# Mutating a minibinder against a Cupin type-2 domain-containing protein

Target, a Cupin type-2 domain-containing protein: MAGYHGAIENLTLTNTNFRQVLFTGKHSQLVLMNLKPRQEIGMEVHDNVDQFFRFEKGTGKVVIDKTEYQVVDGDAVVVPAGSIHNIVNTSESEDLKLYTVYSPPNHPDRTVHKTKEEADKAEREEHRH

Starting binder: VAEFSIKEMVDAYRDLIREGQPPALIAEARAAIDEYLDTRRPSPSEPYPFNMSPELLAWMESR

Co-folded model of the target and the binder:
């Protein structure tokens, strides 16, 4: 399996998809995300997945269990497996541009969700089975 | 009585919001998550004895 190389900052800044998987390795998965004003990923917990976040542009709030972090350009956050978390775009006017690394992979390879609604629909279908 | 994992309760909380369920029901699910965080927990997939109203329990069981 060839590795991955990309202009991750520029790819993150220009991405408009809610979620886009860029690379899926055996033990990690690189994913772009974009949150519209006031949009959130939604409260969730992963039993066996650590998740790294890097914020390239915008203002947001990251909730991990009962702790809240304000995030801005250049910030990083790591959510350990088992922690209940959410990512919130706190701007009323600007997108929040970020990328994330799941360890291990969490989404099907090559997944693209143009909108949060598409992502929510895909999640419901997975849980129904 | 039926037991749910914290993961199931978190997923339910999101679904309650997505479905536009009554605010009282959404608030109850959120309070259950907060109580779990106060009591420290087994793994997210292990059963946890949430103290739920009959209404929330019925909704959870009907999902």
């Amino acid at each position: 399996m060839a590795g991955y190389h990309g202009a991750i900052e520029n790819l993150t800044l220009t991405n408009t998809n809610f979620r886009q998987v860029l690379f899926t390795g055996k033990h990690s998965q690189l994913v772009l995300m974009n949150l519209k004003p006031r949009q959130e990923i939604g409260m969730e917990v992963h039993d066996n997945v650590d998740q790294f976040f890097r914020f390239e542009k915008g203002t947001g709030k990251v909730v991990i269990d009962k702790t809240e972090y304000q995030v801005v350009d250049g910030d990083a956050v790591v959510v350990p497996a088992g922690s209940i978390h959410n990512i919130v775009n706190t701007s009323e006017s600007e997108d929040l541009k970020l990328y994330t690394v799941y360890s291990p992979p969490n989404h099907p390879d090559r997944t693209v969700h143009k909108t949060k609604e598409e992502a929510d629909k895909a999640e419901r279908e997975e849980h129904r089975h | 009585v039926a037991e749910f994992s914290i993961k199931e309760m978190v997923d339910a909380y999101r679904d309650l919001i997505r479905e536009g369920q009554p605010p009282a029901l959404i608030a109850e699910a959120r309070a259950a998550i907060d109580e779990y965080l106060d009591t420290r927990r087994p793994s997210p997939s292990e059963p946890y004895p949430f103290n739920m109203s009959p209404e929330l329990l019925a909704w959870m069981e009907s999902r």

All structures and binding effects here are computed, not measured.

## Helix 1, helix 2 and the following loop

The I6G+P44D mutant will presumably bind about as well as the starting binder, which remains the current lead. Glycine gives up binder Ile6's packing against target Ile84, and binder Asp44 keeps the proline's contact with target Val45 but not Asp47 or Gly82. New packing elsewhere, including binder Tyr36 against target Ile84, may compensate.

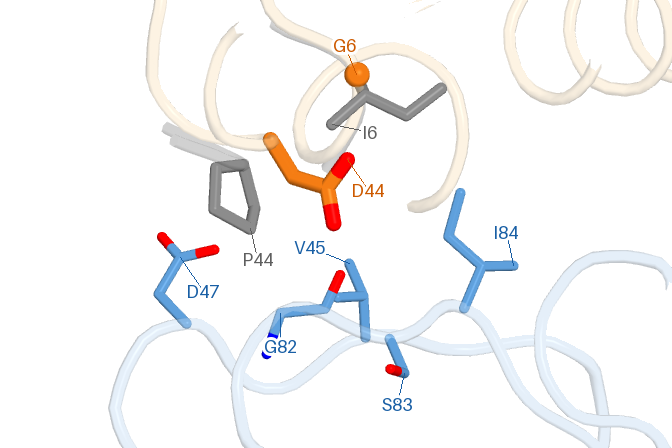
I6G+P44D near target Val45, Asp47 and Ile84, with old side chains gray, new ones orange and target residues blue. Each close-up shows one of several predicted models, with close polar atoms joined by dashes; the discussion ignores those that don't recur across predictions.

Prediction places D38P+S45F below the current lead. In the lead, binder Asp38 forms a salt bridge with target Lys66, and binder Ser45 hydrogen-bonds to target Asp47. Neither new side chain can make those bonds, but the mutant has no reliable placement to show which matters.

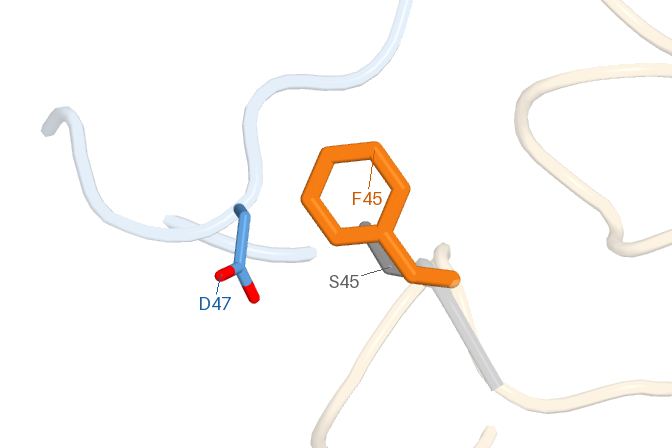
S45F beside target Asp47.

Logged I6Y+D34Y. Predicted affinity: much worse. Binder Ile6 normally rests on target Ile84, while binder Asp34 only grazes target Lys66. The mutant's binding geometry is uncertain; crowding by the rings or loss of an acid near the lysine could be responsible.

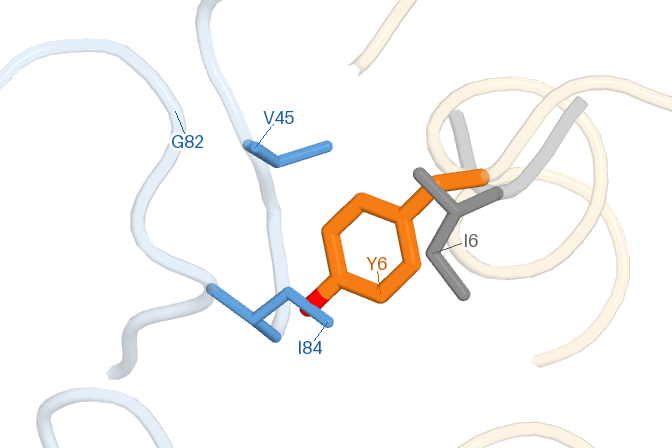
I6Y overlaid on the earlier design's pose, with target Val45, Gly82 and Ile84.

The expected outcome for V10M+D38Q, relative to the current lead, is a large loss. Binder Val10 nestles among target Met43, Glu44, Val45 and Ile84, where a longer methionine may not fit. Glutamine also removes the charge facing target Lys66, and no dependable complex emerges to separate the effects.

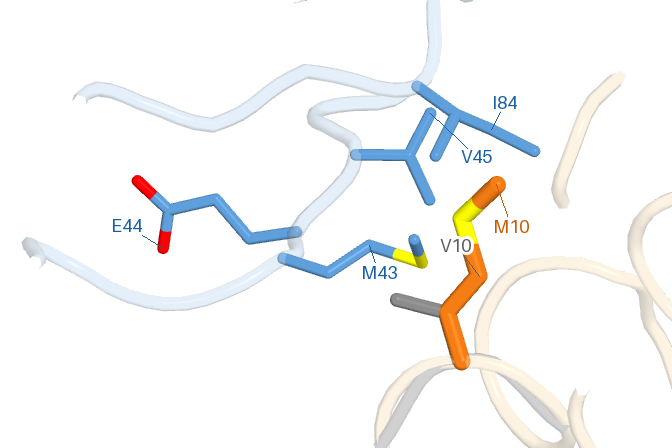
V10M overlaid on the earlier design's pose, with target Met43, Glu44, Val45 and Ile84.

The complex bearing K7R+L37F is likely looser than the current lead's. Binder Lys7 lies against target Val45, and binder Leu37 against target Asp65, Lys66 and Ile84. Both replacements keep the general chemistry but add bulk, so shape may be the problem, though the new contacts are unresolved.

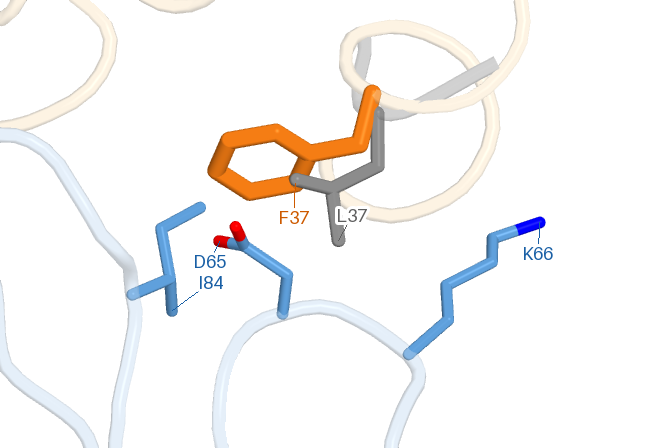
L37F overlaid on the earlier design's pose, with target Asp65, Lys66 and Ile84.

## Around target Met43, Asp65 and Lys66

After R30Y+D38P, the binder is predicted to bind as before, and the lead is unchanged. Binder Tyr30 touches target Met43 as the arginine did. Proline loses the salt bridge to target Lys66, but binder Asp34 takes it over. This tolerance makes S45F the likelier cause of the D38P+S45F loss.

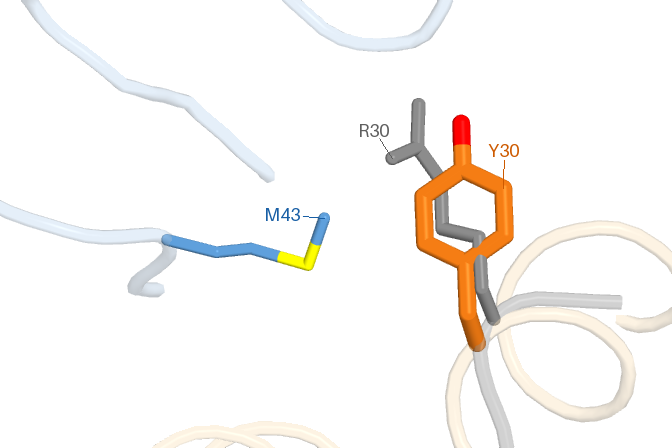
R30Y beside target Met43.

The D34H+D38E mutant is expected to bind far more weakly than the current lead. Glutamate preserves the charge that pairs with target Lys66 but lengthens its reach, while histidine removes the binder's fallback acid. Without a trustworthy pose, a disrupted salt bridge is only a plausible explanation.

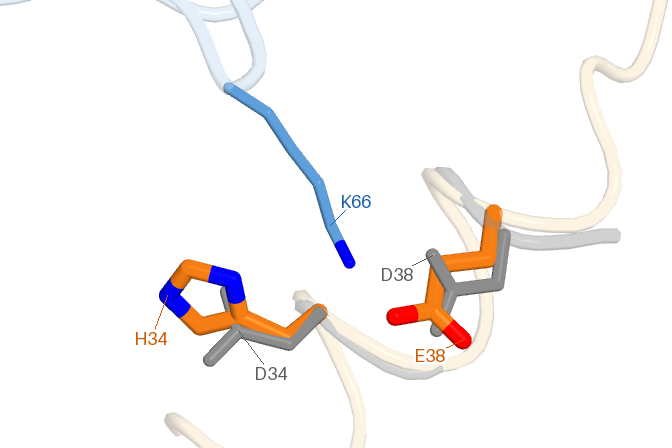
D34H+D38E overlaid on the earlier design's pose, with target Lys66.

Modelling ranks Y13P+D38S below the current lead. The mutations remove binder Tyr13, which leans on target Met43, and the charge paired with target Lys66. Proline may also distort helix 1, although the mutant cannot be placed reliably.

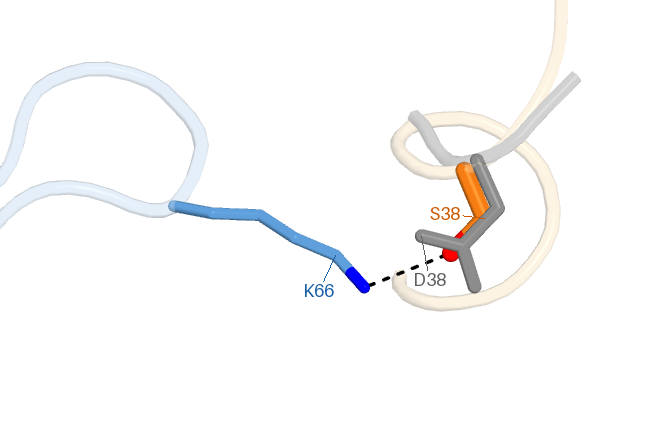
D38S beside target Lys66.

Logged R14Y+R41M. Computed affinity: worse. In the lead, binder Arg14 hydrogen-bonds to the backbone of target Met43 and pairs with target Glu123, while binder Arg41 pairs with target Asp65. The new arrangement is uncertain, but neutral side chains can supply neither salt bridge.

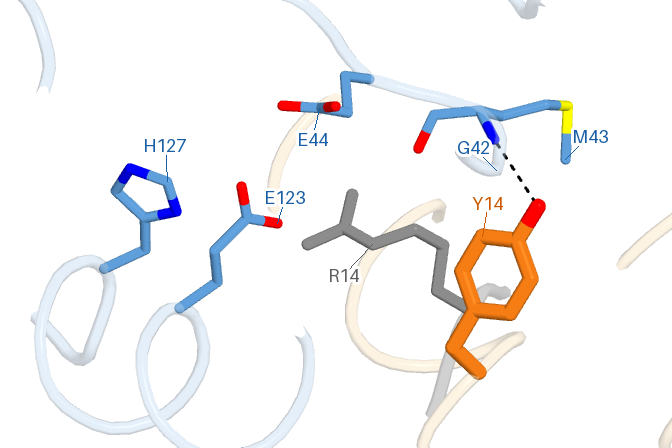
R14Y among target Gly42, Met43, Glu44 and Glu123.

For R14Y+S45R, the predicted result against the current lead is a loss. Binder Arg14 goes again, now with the serine that bonds to target Asp47, and no clear binding mode results. The repeat casts suspicion on R14Y without isolating it.

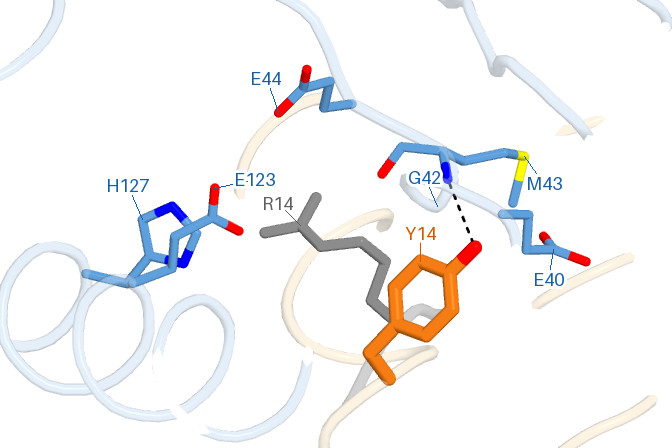
R14Y with target Glu40, Gly42, Met43 and Glu123.

With L37R+R41H, the modelled complex is looser than the current lead's. Arginine puts a charge where binder Leu37 meets target Ile84 and the positive Lys66, and histidine probably forfeits the salt bridge to target Asp65. Either could hurt; the mutant's own contacts are undetermined.

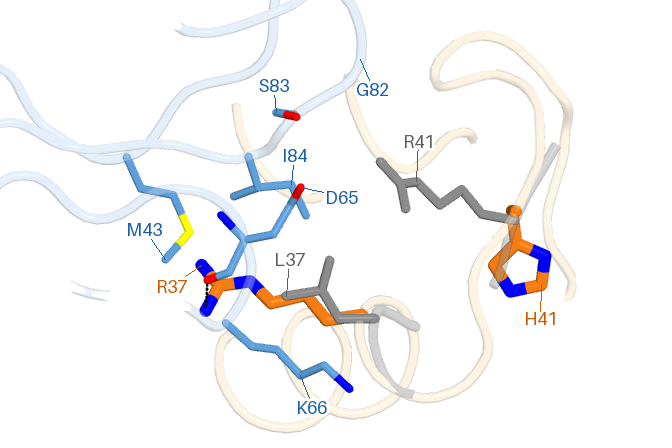
L37R+R41H near target Asp65, Lys66 and Ile84.

## The binder helices, the target helix and target Ile84

After R18I+I33M, the binder is predicted to bind tighter and becomes the current lead. Binder Arg18 paired with target Asp120 and Glu123 but sat near the positive Lys116 and Arg124. Isoleucine still packs against target Asp120, plausibly without that repulsion. Binder Met33 keeps the contact with target Met43 and also reaches Ile84. Binder Asp11 and Glu19 gain bonds to target His127 and Arg124 respectively, while binder Arg14 and Arg30 stop packing against target Met43. Neither mutation can be credited alone.

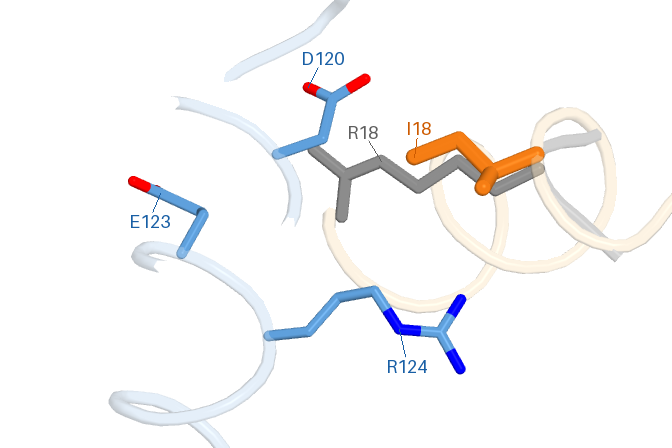
R18I beside target Asp120, Glu123 and Arg124.

The A32L+W59Y mutant is expected to bind more strongly than the current lead and replaces it. Neither binder position, in helices 2 and 3 respectively, holds a lasting target contact before or after, so the contacts do not explain the gain.

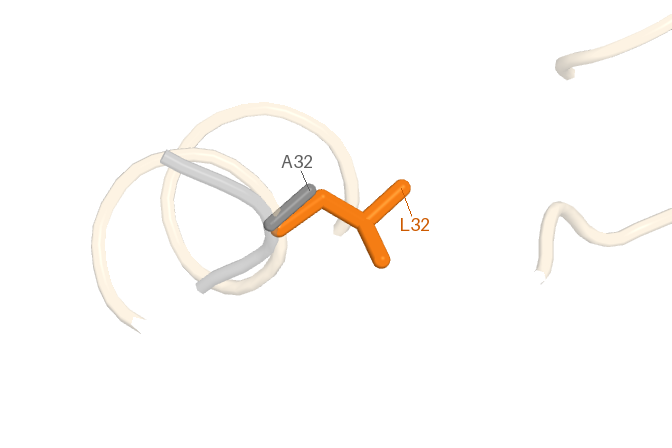
A32L, with no target residue close enough to draw.

The computed ranking puts R14Y+R41L far below the current lead. The binder arginines that pair with target Glu123 and Asp65 are both removed, and no credible pose remains. Arg14's additional bond to the target backbone may make it especially hard to replace.

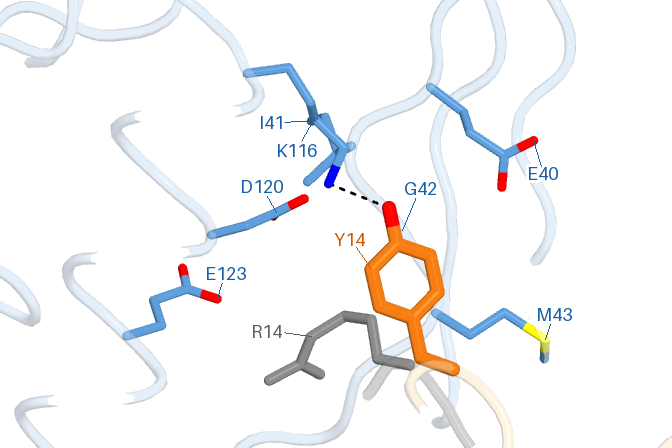
R14Y near target Gly42, Met43, Asp120 and Glu123.

Logged R30H+L37G. Predicted affinity: much worse. Binder Arg30 only brushes target Met43, and histidine makes no stable contact. Glycine loses all of binder Leu37's packing against target Asp65, Lys66 and Ile84 and may loosen helix 2, making it the likelier cause.

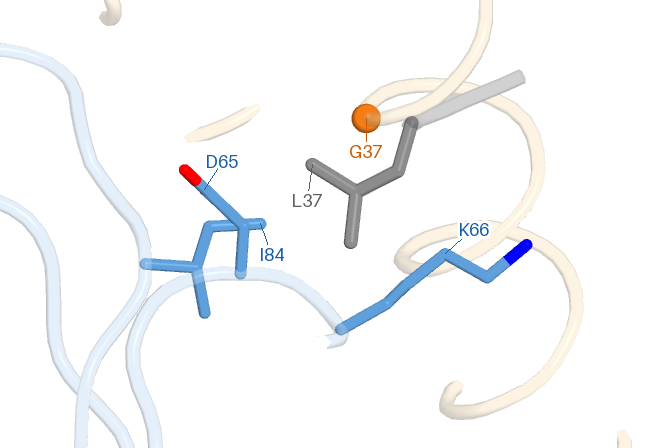
L37G facing target Asp65, Lys66 and Ile84.

## The interface margins and helix 1

The modelled outcome for M9I+R63M is a gain over the current lead, and both mutations carry forward. Binder position 9 stays off the target, while binder Met63 now lightly touches target His127 and Arg128. Binder Arg14 gains a salt bridge to target Glu44, binder Met33 and Tyr36 pack against target Ile84 as binder Ile6 leaves it, and binder Arg41 releases target Asp65. These scattered shifts offer no single explanation.

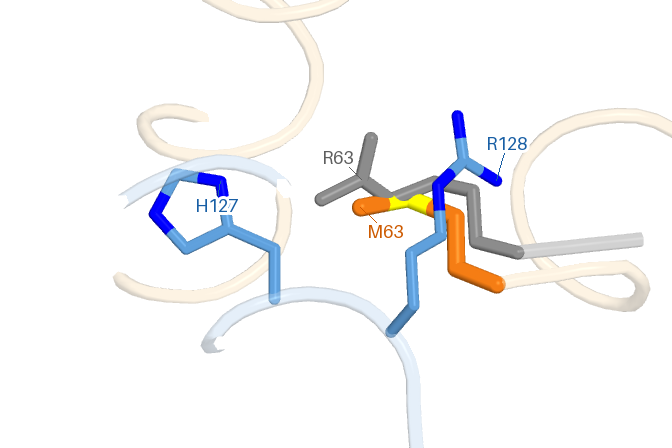
R63M near target His127 and Arg128.

The complex bearing E46G+P47L is predicted to be tighter than the current lead's, so this mutant takes over. Neither binder loop position contacts the target steadily in either form, suggesting an indirect effect, perhaps through loop flexibility. Binder Ile6 returns to target Ile84, and binder Lys7 reaches target Asp47. Binder Arg14 trades its packing on target Met43 and its bridge to Glu44 for a hydrogen bond to the target's Gly42 backbone.

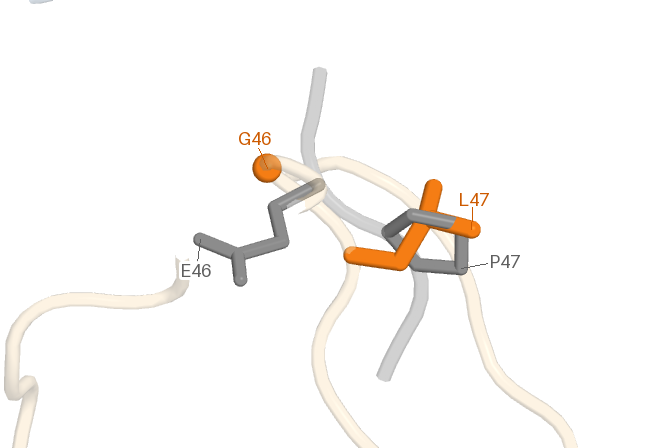
E46G+P47L, with no target residue close enough to draw.

After R14V+I18F, the binder is expected to bind far more loosely than the current lead. Binder Arg14 by now bonds to the backbone of target Ile41, Gly42 and Met43 and pairs with Asp120 and Glu123, none of which valine's side chain can do. Phenylalanine may also crowd target Asp120 and Arg124, where binder Ile18 packs, though the mutant's pose is uncertain.

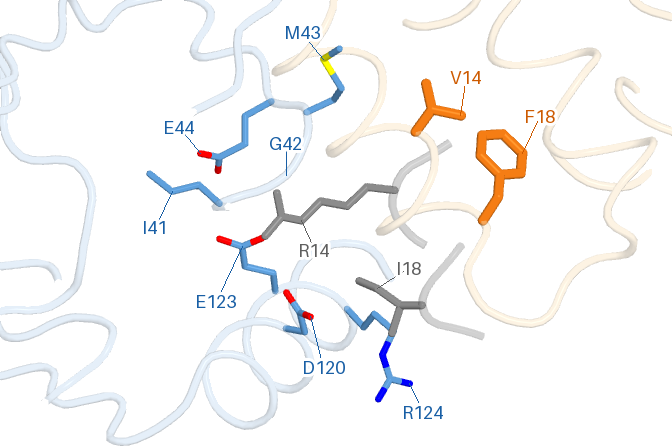
R14V+I18F overlaid on the earlier design's pose, with target Ile41, Gly42, Met43, Asp120, Glu123 and Arg124.

## What the target wants

The best design carries M9I+R18I+A32L+I33M+E46G+P47L+W59Y+R63M. It is predicted to bind far better than the start, through a confidently modelled interface.

Final binder: VAEFSIKEIVDAYRDLIIEGQPPALIAEARALMDEYLDTRRPSPSGLYPFNMSPELLAYMESM

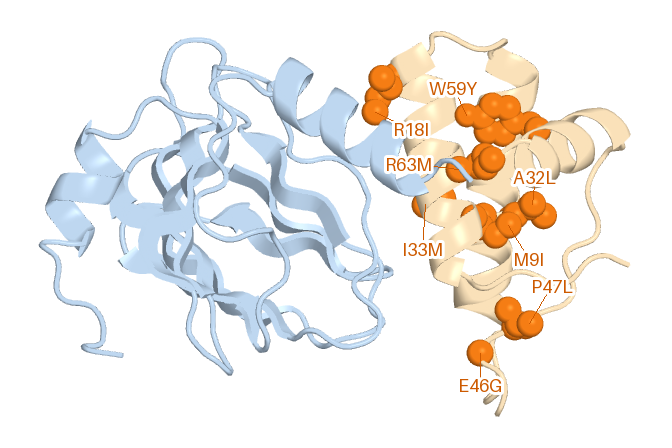
The final complex, with the target pale blue, the binder pale orange and side chains that differ from the start as orange spheres.

The predictions favor an arginine at binder position 14, linking the backbone of target Ile41 to Met43 with the acidic Asp120 and Glu123. They also favor well-fitted hydrophobic cover for target Met43, Val45 and Ile84, supplied by the binder's compact Val10, aromatic Tyr13, flexible Met33 and aliphatic Leu37. At binder position 18, isoleucine appears to suit the mixed charges of the target helix.

Around the rim, the favored design sets binder Asp38 against target Lys66, with binder Asp34 as a possible fallback. Binder Arg40 pairs with target Asp65, and binder Asp15, Glu19 and Met63 engage target His127, Arg128 and His129 respectively. Positions away from the target can also improve the prediction.

Because mutations come in pairs, advice on single positions is inferred. The predictions argue against replacing binder Arg14 or Asp34, enlarging binder Ile6, Val10 or Ser45, putting proline at position 13, or exchanging binder Leu37 for a tiny, charged or aromatic residue.